The target is a type II toxin-antitoxin system RelE/ParE family toxin from bacteria.

Target sequence: MSRSLAFRRQARQEFDAAGDWYERERSGLGQAFLAEVERVLQRVVSNPEAFPEVLEGIRKAVIKRFPYCLYFRIRGEVIVVLAVFHSARNPAVWRTRK

Starting antibody Fv: VH: EVQLVQSGAEVKKPGESLKISCKGSGYFFFLSTVGWVRQMPGKGLEWMGIINFLLSNTRYSPSFQGQVTISADKSITTAYLQWSSLKASDTAMYYCARREFIEDDQRVYWGQGTLVTVSS VL: DIVMTQTPLSSPVTLGQPASISCRSSQSLLDYFGNTALSWLQQRPGQPPRLLIYKVSDRDSGVPDRFSGSGAGTDFTLKISRVEAEDVGVYYCMQILYLPYTFGGGTKVEIK

Backbone model:
């Protein structure tokens, strides 16, 4: 409620690609994925400190019912979404994102 | 590609209510903010207020606070601008404008406009 | 509120000649990420505003390269290197750093 939200461009591309992929797999599945991400983002913006740190300054939120996680950083009054990433992928891909 | 489609022109009398709409599209619309902009005849652009589709909260420019209501229906990706009692001075073109939550993307995209004419 | 002051009010230009429009903000438009939140809009007669330039100098898709933006601090400039008939209209600068977003007063570009 007090903080704003911003996606890194790479994180937005990952999110868009995941949603598109699920919708191609089954009609309506992309929408279900987007709804879970929306719920997670609302929780993150409301209480970001409730989410565990997994690296220095980087916090992780699990996307319910889907094998994806959302990684973010608190930068003053801004929540920066760093990655929207499949749980099985190598985290080195996003670890250097600031 | 996201487009904003506004409701059609309105001719009203002072004292009547009005609600105009701005419909967007796309899976990712909930990551948007939509603002309303007034352009009085022969004048420049004035930002009226904004609604955040993710948080469902609004913010108004001070001169428009209490003068209009901005709302949204997230299920049909539609924002609204509403007057409880129109005045002749509300005659203007009204635009909606959309921005997304991307750190490097400051782009704002515009609807086609809705002309509101208020005359006795 | 961030005040945007735009000059000139009117810019009649001979076809094919350059035009230059100034915009001054009442405070820095630098955001948290190090970007400057200054955009330029074009409004052709009878049409809605159209985004031309964002982040001071970045052209939107489909905007001809005769349009360029520059500036630093609180002083910004839109230039049209060679004005064409289709460039007739009103140009606005706009800040999107803090709500309420605010616009310059507009500059009417017309062919003389």

Every effect on binding described here is predicted by a computed interface score, and the structures are likewise modelled rather than measured.

## Design 1: L:Y32Q

The mutation L:Y32Q, in CDR-L1, is far superior to the start by the score and gives the new parent sequence, on which further designs build. (H: and L: mark the antibody chains, each numbered sequentially; target residues have no prefix.) The tyrosine rests against R75 and V78, whereas glutamine only grazes them. L:F33 gains contact with R75 and leaves A6, and H:F28 leaves R12. Removing one ring may let its neighbour settle more favourably.

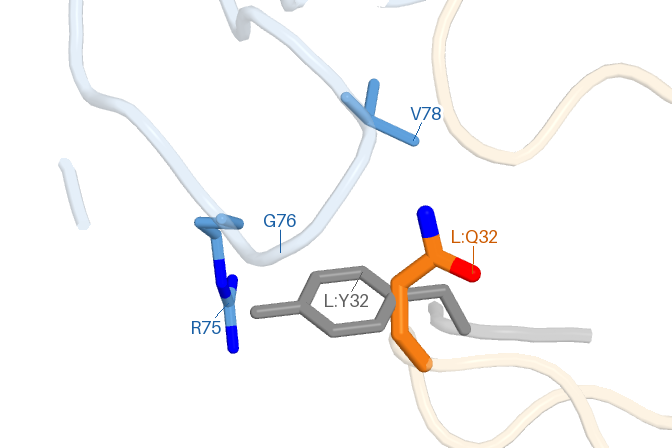
L:Y32Q beside target R75, G76 and V78, with the old side chain in gray, the new one in orange and target residues in blue. These views use one predicted model apiece and draw its polar contacts as dashes; some don't hold up in repeat predictions, and the text doesn't count them.

## Design 2: H:F28A

In CDR-H1, H:F28A is superior to the parent sequence by the score and is carried forward. Phenylalanine lies against F15, D16 and L34 on the target's helices. Alanine keeps the two hydrophobic partners, while H:Y27 takes over the contact with D16. A methyl group appears sufficient here, and the ring may crowd the site.

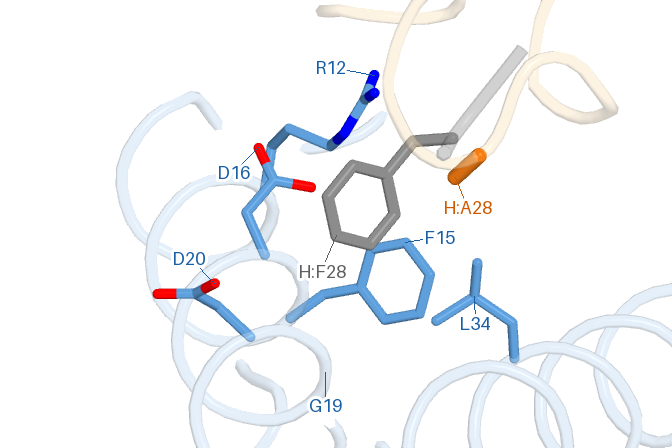
H:F28A with target R12, F15, D16 and L34.

## Design 3: H:I102H

By the score, the CDR-H3 mutation H:I102H is far inferior, so isoleucine stays. It packs against R9 and R12, whose side chains offer aliphatic surface beneath their charged tips. The model cannot place the histidine variant reliably, so no new contacts are available to explain the drop.

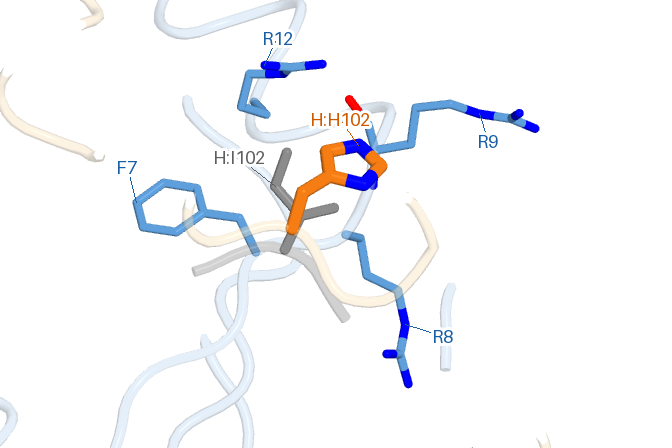
H:I102H with target F7, R8, R9 and R12.

## Design 4: H:I102W

A larger ring at the same position, H:I102W, is inferior by the score and is set aside. Tryptophan retains the contact with R12 but not with R9, which forms a salt bridge with H:D104. In CDR-H1, H:Y27 parts from G19, H:A28 from L34 and H:L31 from R12. The pattern suggests that the bulky indole disturbs the seating of the adjacent loop.

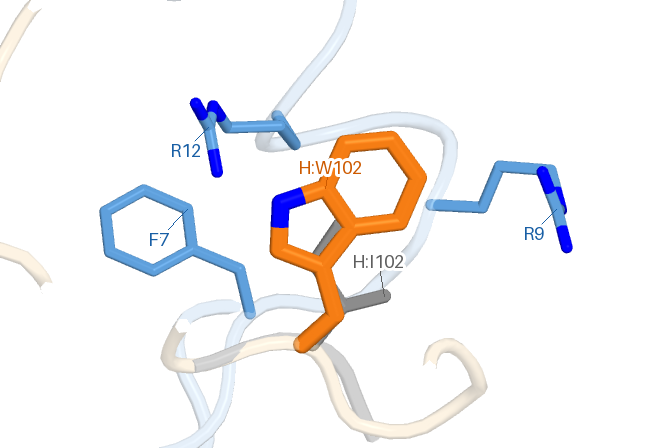
H:I102W with target F7, R9 and R12.

## Design 5: H:E103I

H:E103I, one step along CDR-H3, proves superior by the score and joins the parent sequence. Glutamate forms a salt bridge with R8 and a main-chain hydrogen bond with F7. Isoleucine preserves the hydrogen bond and trades the salt bridge for packing against A6, F7, R8 and V80. Covering this largely nonpolar strand surface is probably worth more than an ion pair that must compete with water.

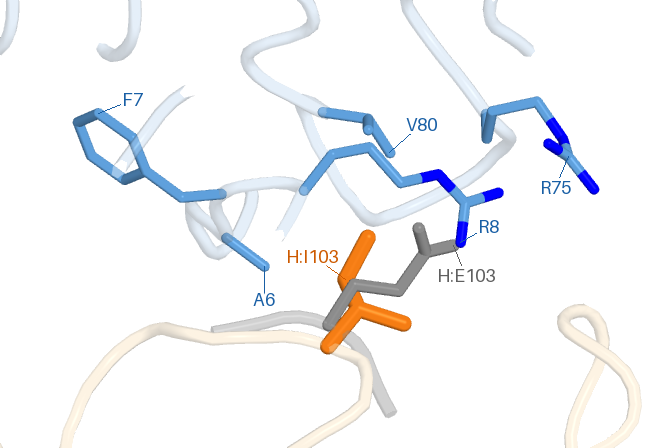
H:E103I with target A6, F7, R8 and V80.

## Design 6: H:S56L

The score is essentially unchanged by H:S56L in CDR-H2, and the parent sequence keeps serine. Neither residue makes a lasting contact with the target, so the added hydrophobic surface apparently has nothing to cover.

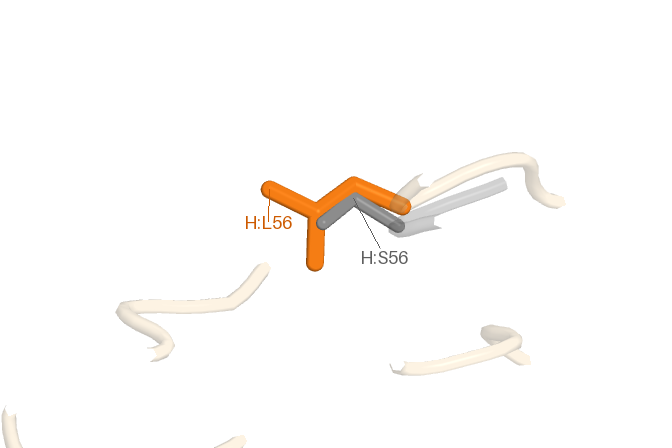
H:S56L, with no target residue near enough to be drawn.

## Design 7: H:F53N

Also in CDR-H2, H:F53N is level with the parent sequence by the score and is not adopted. Phenylalanine and asparagine each merely brush E38, which may be why such different side chains are interchangeable. A backbone hydrogen bond between L:Q32 and R75 disappears at no evident cost.

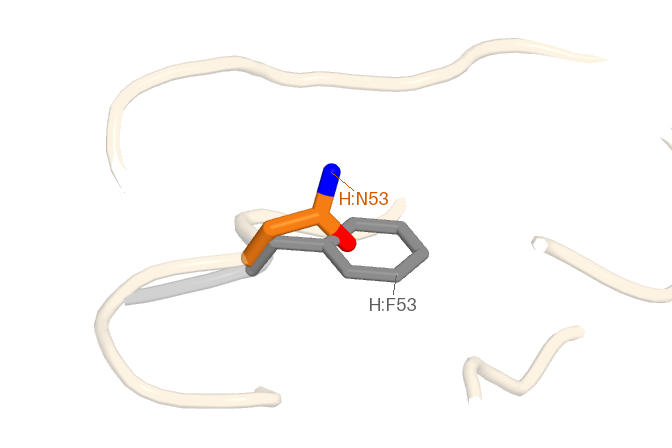
H:F53N, with no target residue within drawing distance.

## Design 8: H:I102L

Exchanging isomers in CDR-H3 with H:I102L gives a comparable score, and isoleucine is retained. Leucine holds on to R12 but loses R9, and the bond between L:Q32 and R75 is again absent. Since leucine and tryptophan both give up R9, that loss alone is unlikely to explain the tryptophan result. The position seems to prefer a medium-sized aliphatic group to either ring tried.

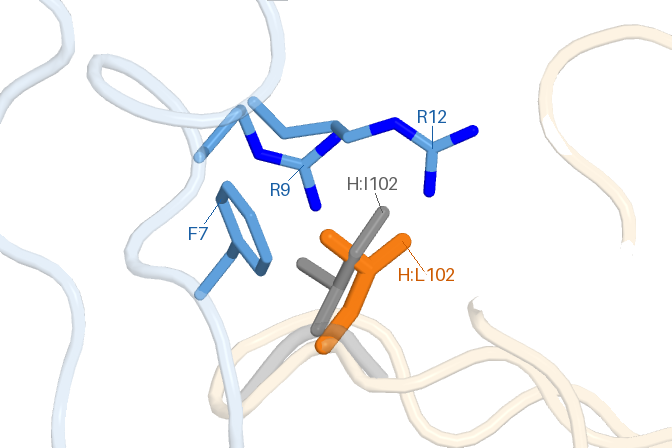
H:I102L with target F7, R9 and R12.

## Design 9: H:V108P

Near the end of CDR-H3, H:V108P is neither superior nor inferior by the score, and valine remains. The position has no persistent target contact with either residue. The loop appears to tolerate proline's restricted backbone, although L:Q32 loses its hydrogen bond with R75.

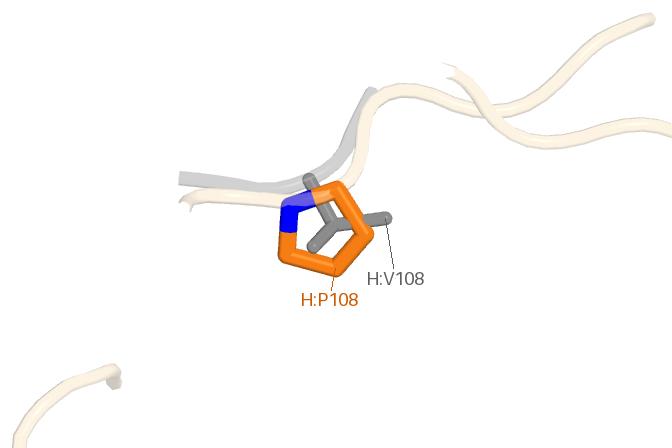
H:V108P, with no target residue close enough to appear.

## Design 10: H:D105Y

The design carrying H:D105Y in CDR-H3 is inferior by the score and is dropped. Aspartate lies at the edge of contact with R9, while tyrosine packs against it, and the positive H:R107 is no longer close to that arginine. Both changes look helpful, so the contacts do not explain the result. One possibility is that a negative charge is useful beside this arginine-rich stretch even without a salt bridge.

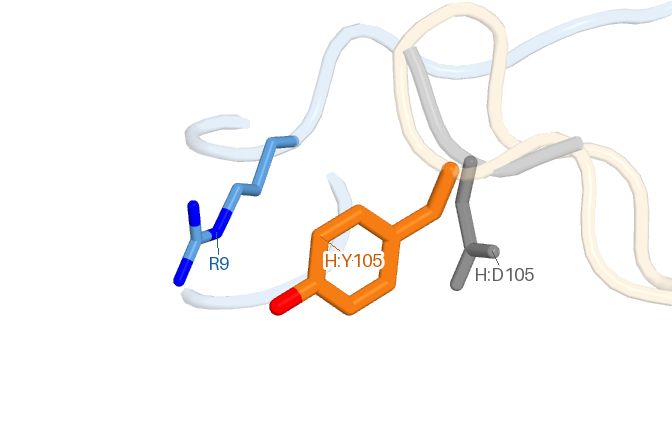
H:D105Y with target R9.

## Design 11: H:D104Y and L:F33S

Together, H:D104Y in CDR-H3 and L:F33S in CDR-L1 are far inferior by the score, and neither is kept. H:D104 has a salt bridge with R8, which tyrosine replaces with a hydrogen bond to R75. L:F33 covers R75, V78 and V80, whereas serine scarcely reaches R75. In addition, H:R98 comes near the like charge of R12, and L:Q32 loses its bond with R75. Losing the ion pair and losing the nonpolar cover are both plausible costs, but this design cannot separate them.

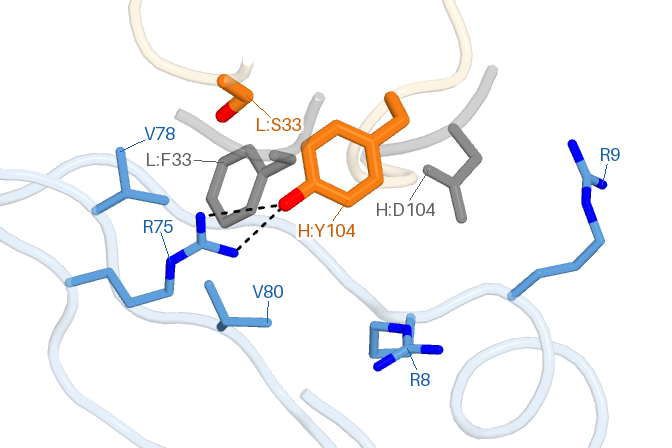
L:F33S and H:D104Y with target R8, R9, R75, V78 and V80.

## Design 12: H:L31Y

Enlarging a CDR-H1 side chain with H:L31Y makes the design inferior by the score, so leucine stays. Leucine sits against F7, R12 and F15. Tyrosine keeps these partners and adds packing and a hydrogen bond with D16, while H:F101 gains packing against F7. However, H:A28 loses its packing with F15, H:F30 with E38 and H:L54 with Q42. The larger residue seems to win local contacts at the expense of the wider fit along the helices.

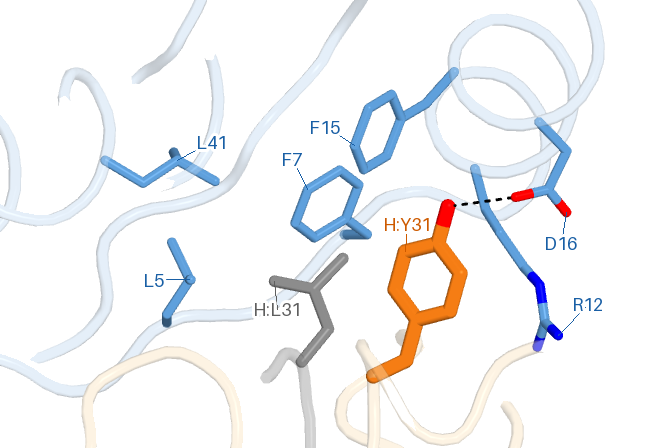
H:L31Y with target F7, R12, F15 and D16.

## Design 13: H:I103L

H:I103L in CDR-H3 roughly matches the parent sequence by the score and is not carried forward. Leucine keeps the main-chain hydrogen bond with F7 and the packing against A6, R8 and V80. Packing against F7 is lost, as is the bond between L:Q32 and R75. Either aliphatic isomer appears to cover this patch adequately.

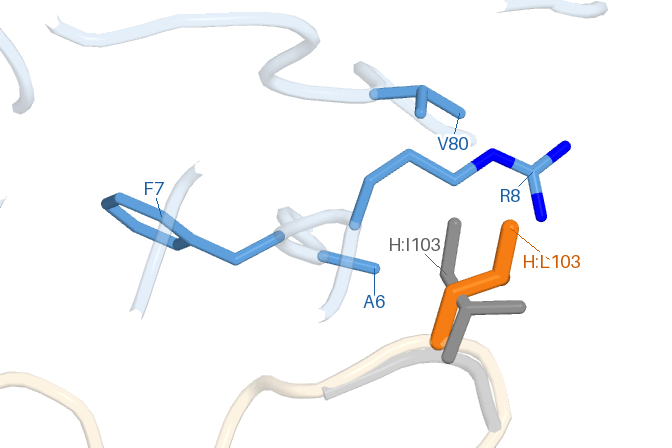
H:I103L with target A6, F7, R8 and V80.

## Design 14: H:L31Q

With the polar mutation H:L31Q in CDR-H1, the design is far inferior by the score, and the parent sequence stands. Glutamine still lies against R12 and F15 and forms hydrogen bonds with R12 and D16, but it lacks leucine's contact with F7. H:A28 also leaves F15, H:F30 leaves E38, and H:L54 loses its backbone hydrogen bond with Q42. As with tyrosine, new polar bonds apparently fail to repay the disruption of a snug hydrophobic fit.

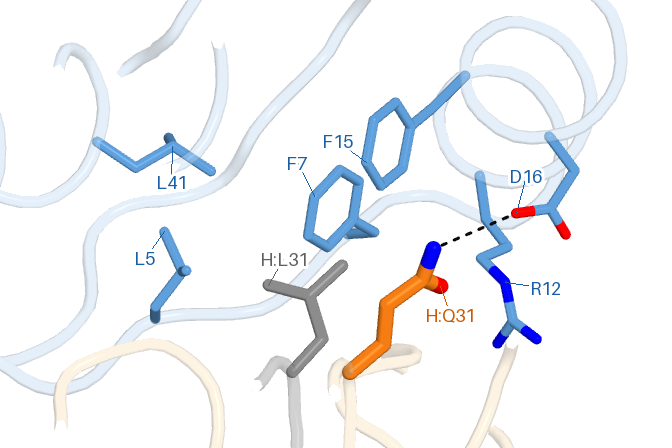
H:L31Q with target F7, R12, F15 and D16.

## Design 15: H:Y27H and H:L55T

Pairing H:Y27H in CDR-H1 with H:L55T in CDR-H2 is superior by the score, and both mutations enter the parent sequence. H:Y27 packs against D16 and L34; histidine keeps L34 and forms a hydrogen bond with D16. H:L55 contacts Q42 and V45, while the smaller threonine keeps only V45. Giving the carboxylate of D16 a polar partner is a reasonable source of the gain, but neither mutation is tested alone, so the credit belongs to the pair.

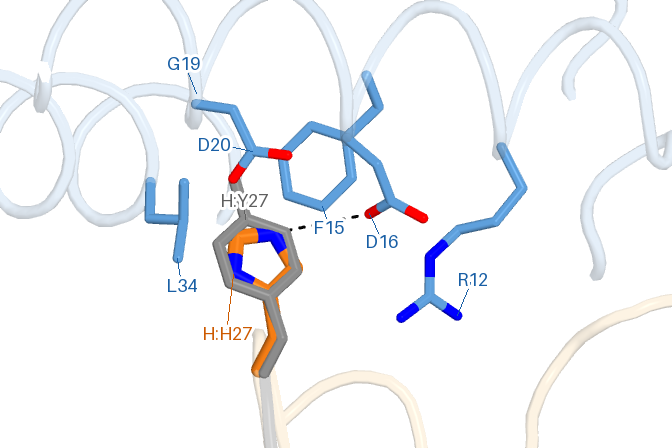
H:Y27H with target F15, D16, G19, D20 and L34.

## Design 16: H:D105Y and L:F33L

H:D105Y in CDR-H3, now combined with L:F33L in CDR-L1, is inferior by the score, and both are discarded. Tyrosine again packs against R9, which aspartate only skims. Leucine keeps the phenylalanine's contact with R75 but misses V78 and V80. The hydrogen bond from L:Q32 shifts from the backbone of R75 to that of E77, and H:T55 leaves V45. Because H:D105Y is already unfavourable alone in an earlier parent sequence, the share due to L:F33L is uncertain.

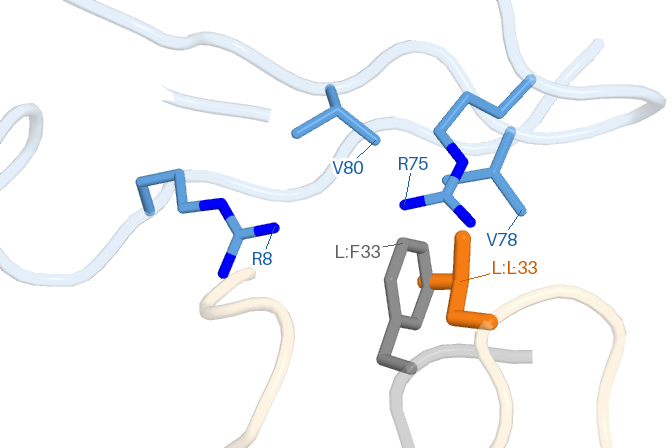
L:F33L with target R8, R75, V78 and V80.

## What the target asks of a binder

Design 15 is the best overall and is far superior to the start by the score, with a confidently modelled interface. It carries L:Y32Q, H:F28A, H:E103I, H:Y27H and H:L55T.

Final antibody Fv: VH: EVQLVQSGAEVKKPGESLKISCKGSGHAFFLSTVGWVRQMPGKGLEWMGIINFLTSNTRYSPSFQGQVTISADKSITTAYLQWSSLKASDTAMYYCARREFIIDDQRVYWGQGTLVTVSS VL: DIVMTQTPLSSPVTLGQPASISCRSSQSLLDQFGNTALSWLQQRPGQPPRLLIYKVSDRDSGVPDRFSGSGAGTDFTLKISRVEAEDVGVYYCMQILYLPYTFGGGTKVEIK

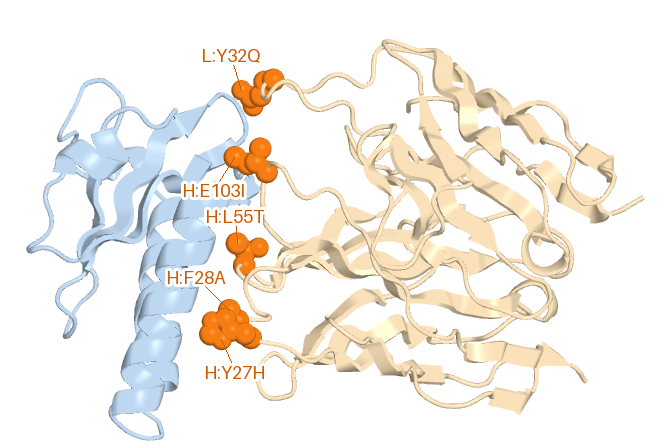
The whole final complex, with the target in pale blue, the binder in pale orange and side chains that differ from the start as orange spheres.

The predictions favor medium-sized aliphatic side chains at the heart of the interface. These are leucine at H:31, against F7, R12 and F15, and isoleucine or leucine at both H:102, against R12, and H:103, over A6, R8 and V80. The main chain of H:F101 and H:I103 pairs with F7 through hydrogen bonds. L:F33 extends the nonpolar cover across V78 and V80 and seems worth keeping, although it is changed only alongside other mutations.

Around this core, the favored design has H:E100, H:D104 and H:K74 in salt bridges with R12, R8 and E38, respectively, while H:F30 and H:L54 rest on the helix running from L34 to Q42. None of these is tested individually. Glutamine at L:32 and alanine at H:28 are preferred to the aromatic residues they replace, and histidine at H:27 with threonine at H:55 is favored as a pair.

The predictions argue against histidine or tryptophan at H:102, tyrosine or glutamine at H:31, and tyrosine in place of H:D105, and they show no benefit from the mutations tried at H:53, H:56 and H:108. On this target, they favor side chains that fit their own patch while leaving the neighbouring loops seated, even when an alternative offers more bulk or extra hydrogen bonds.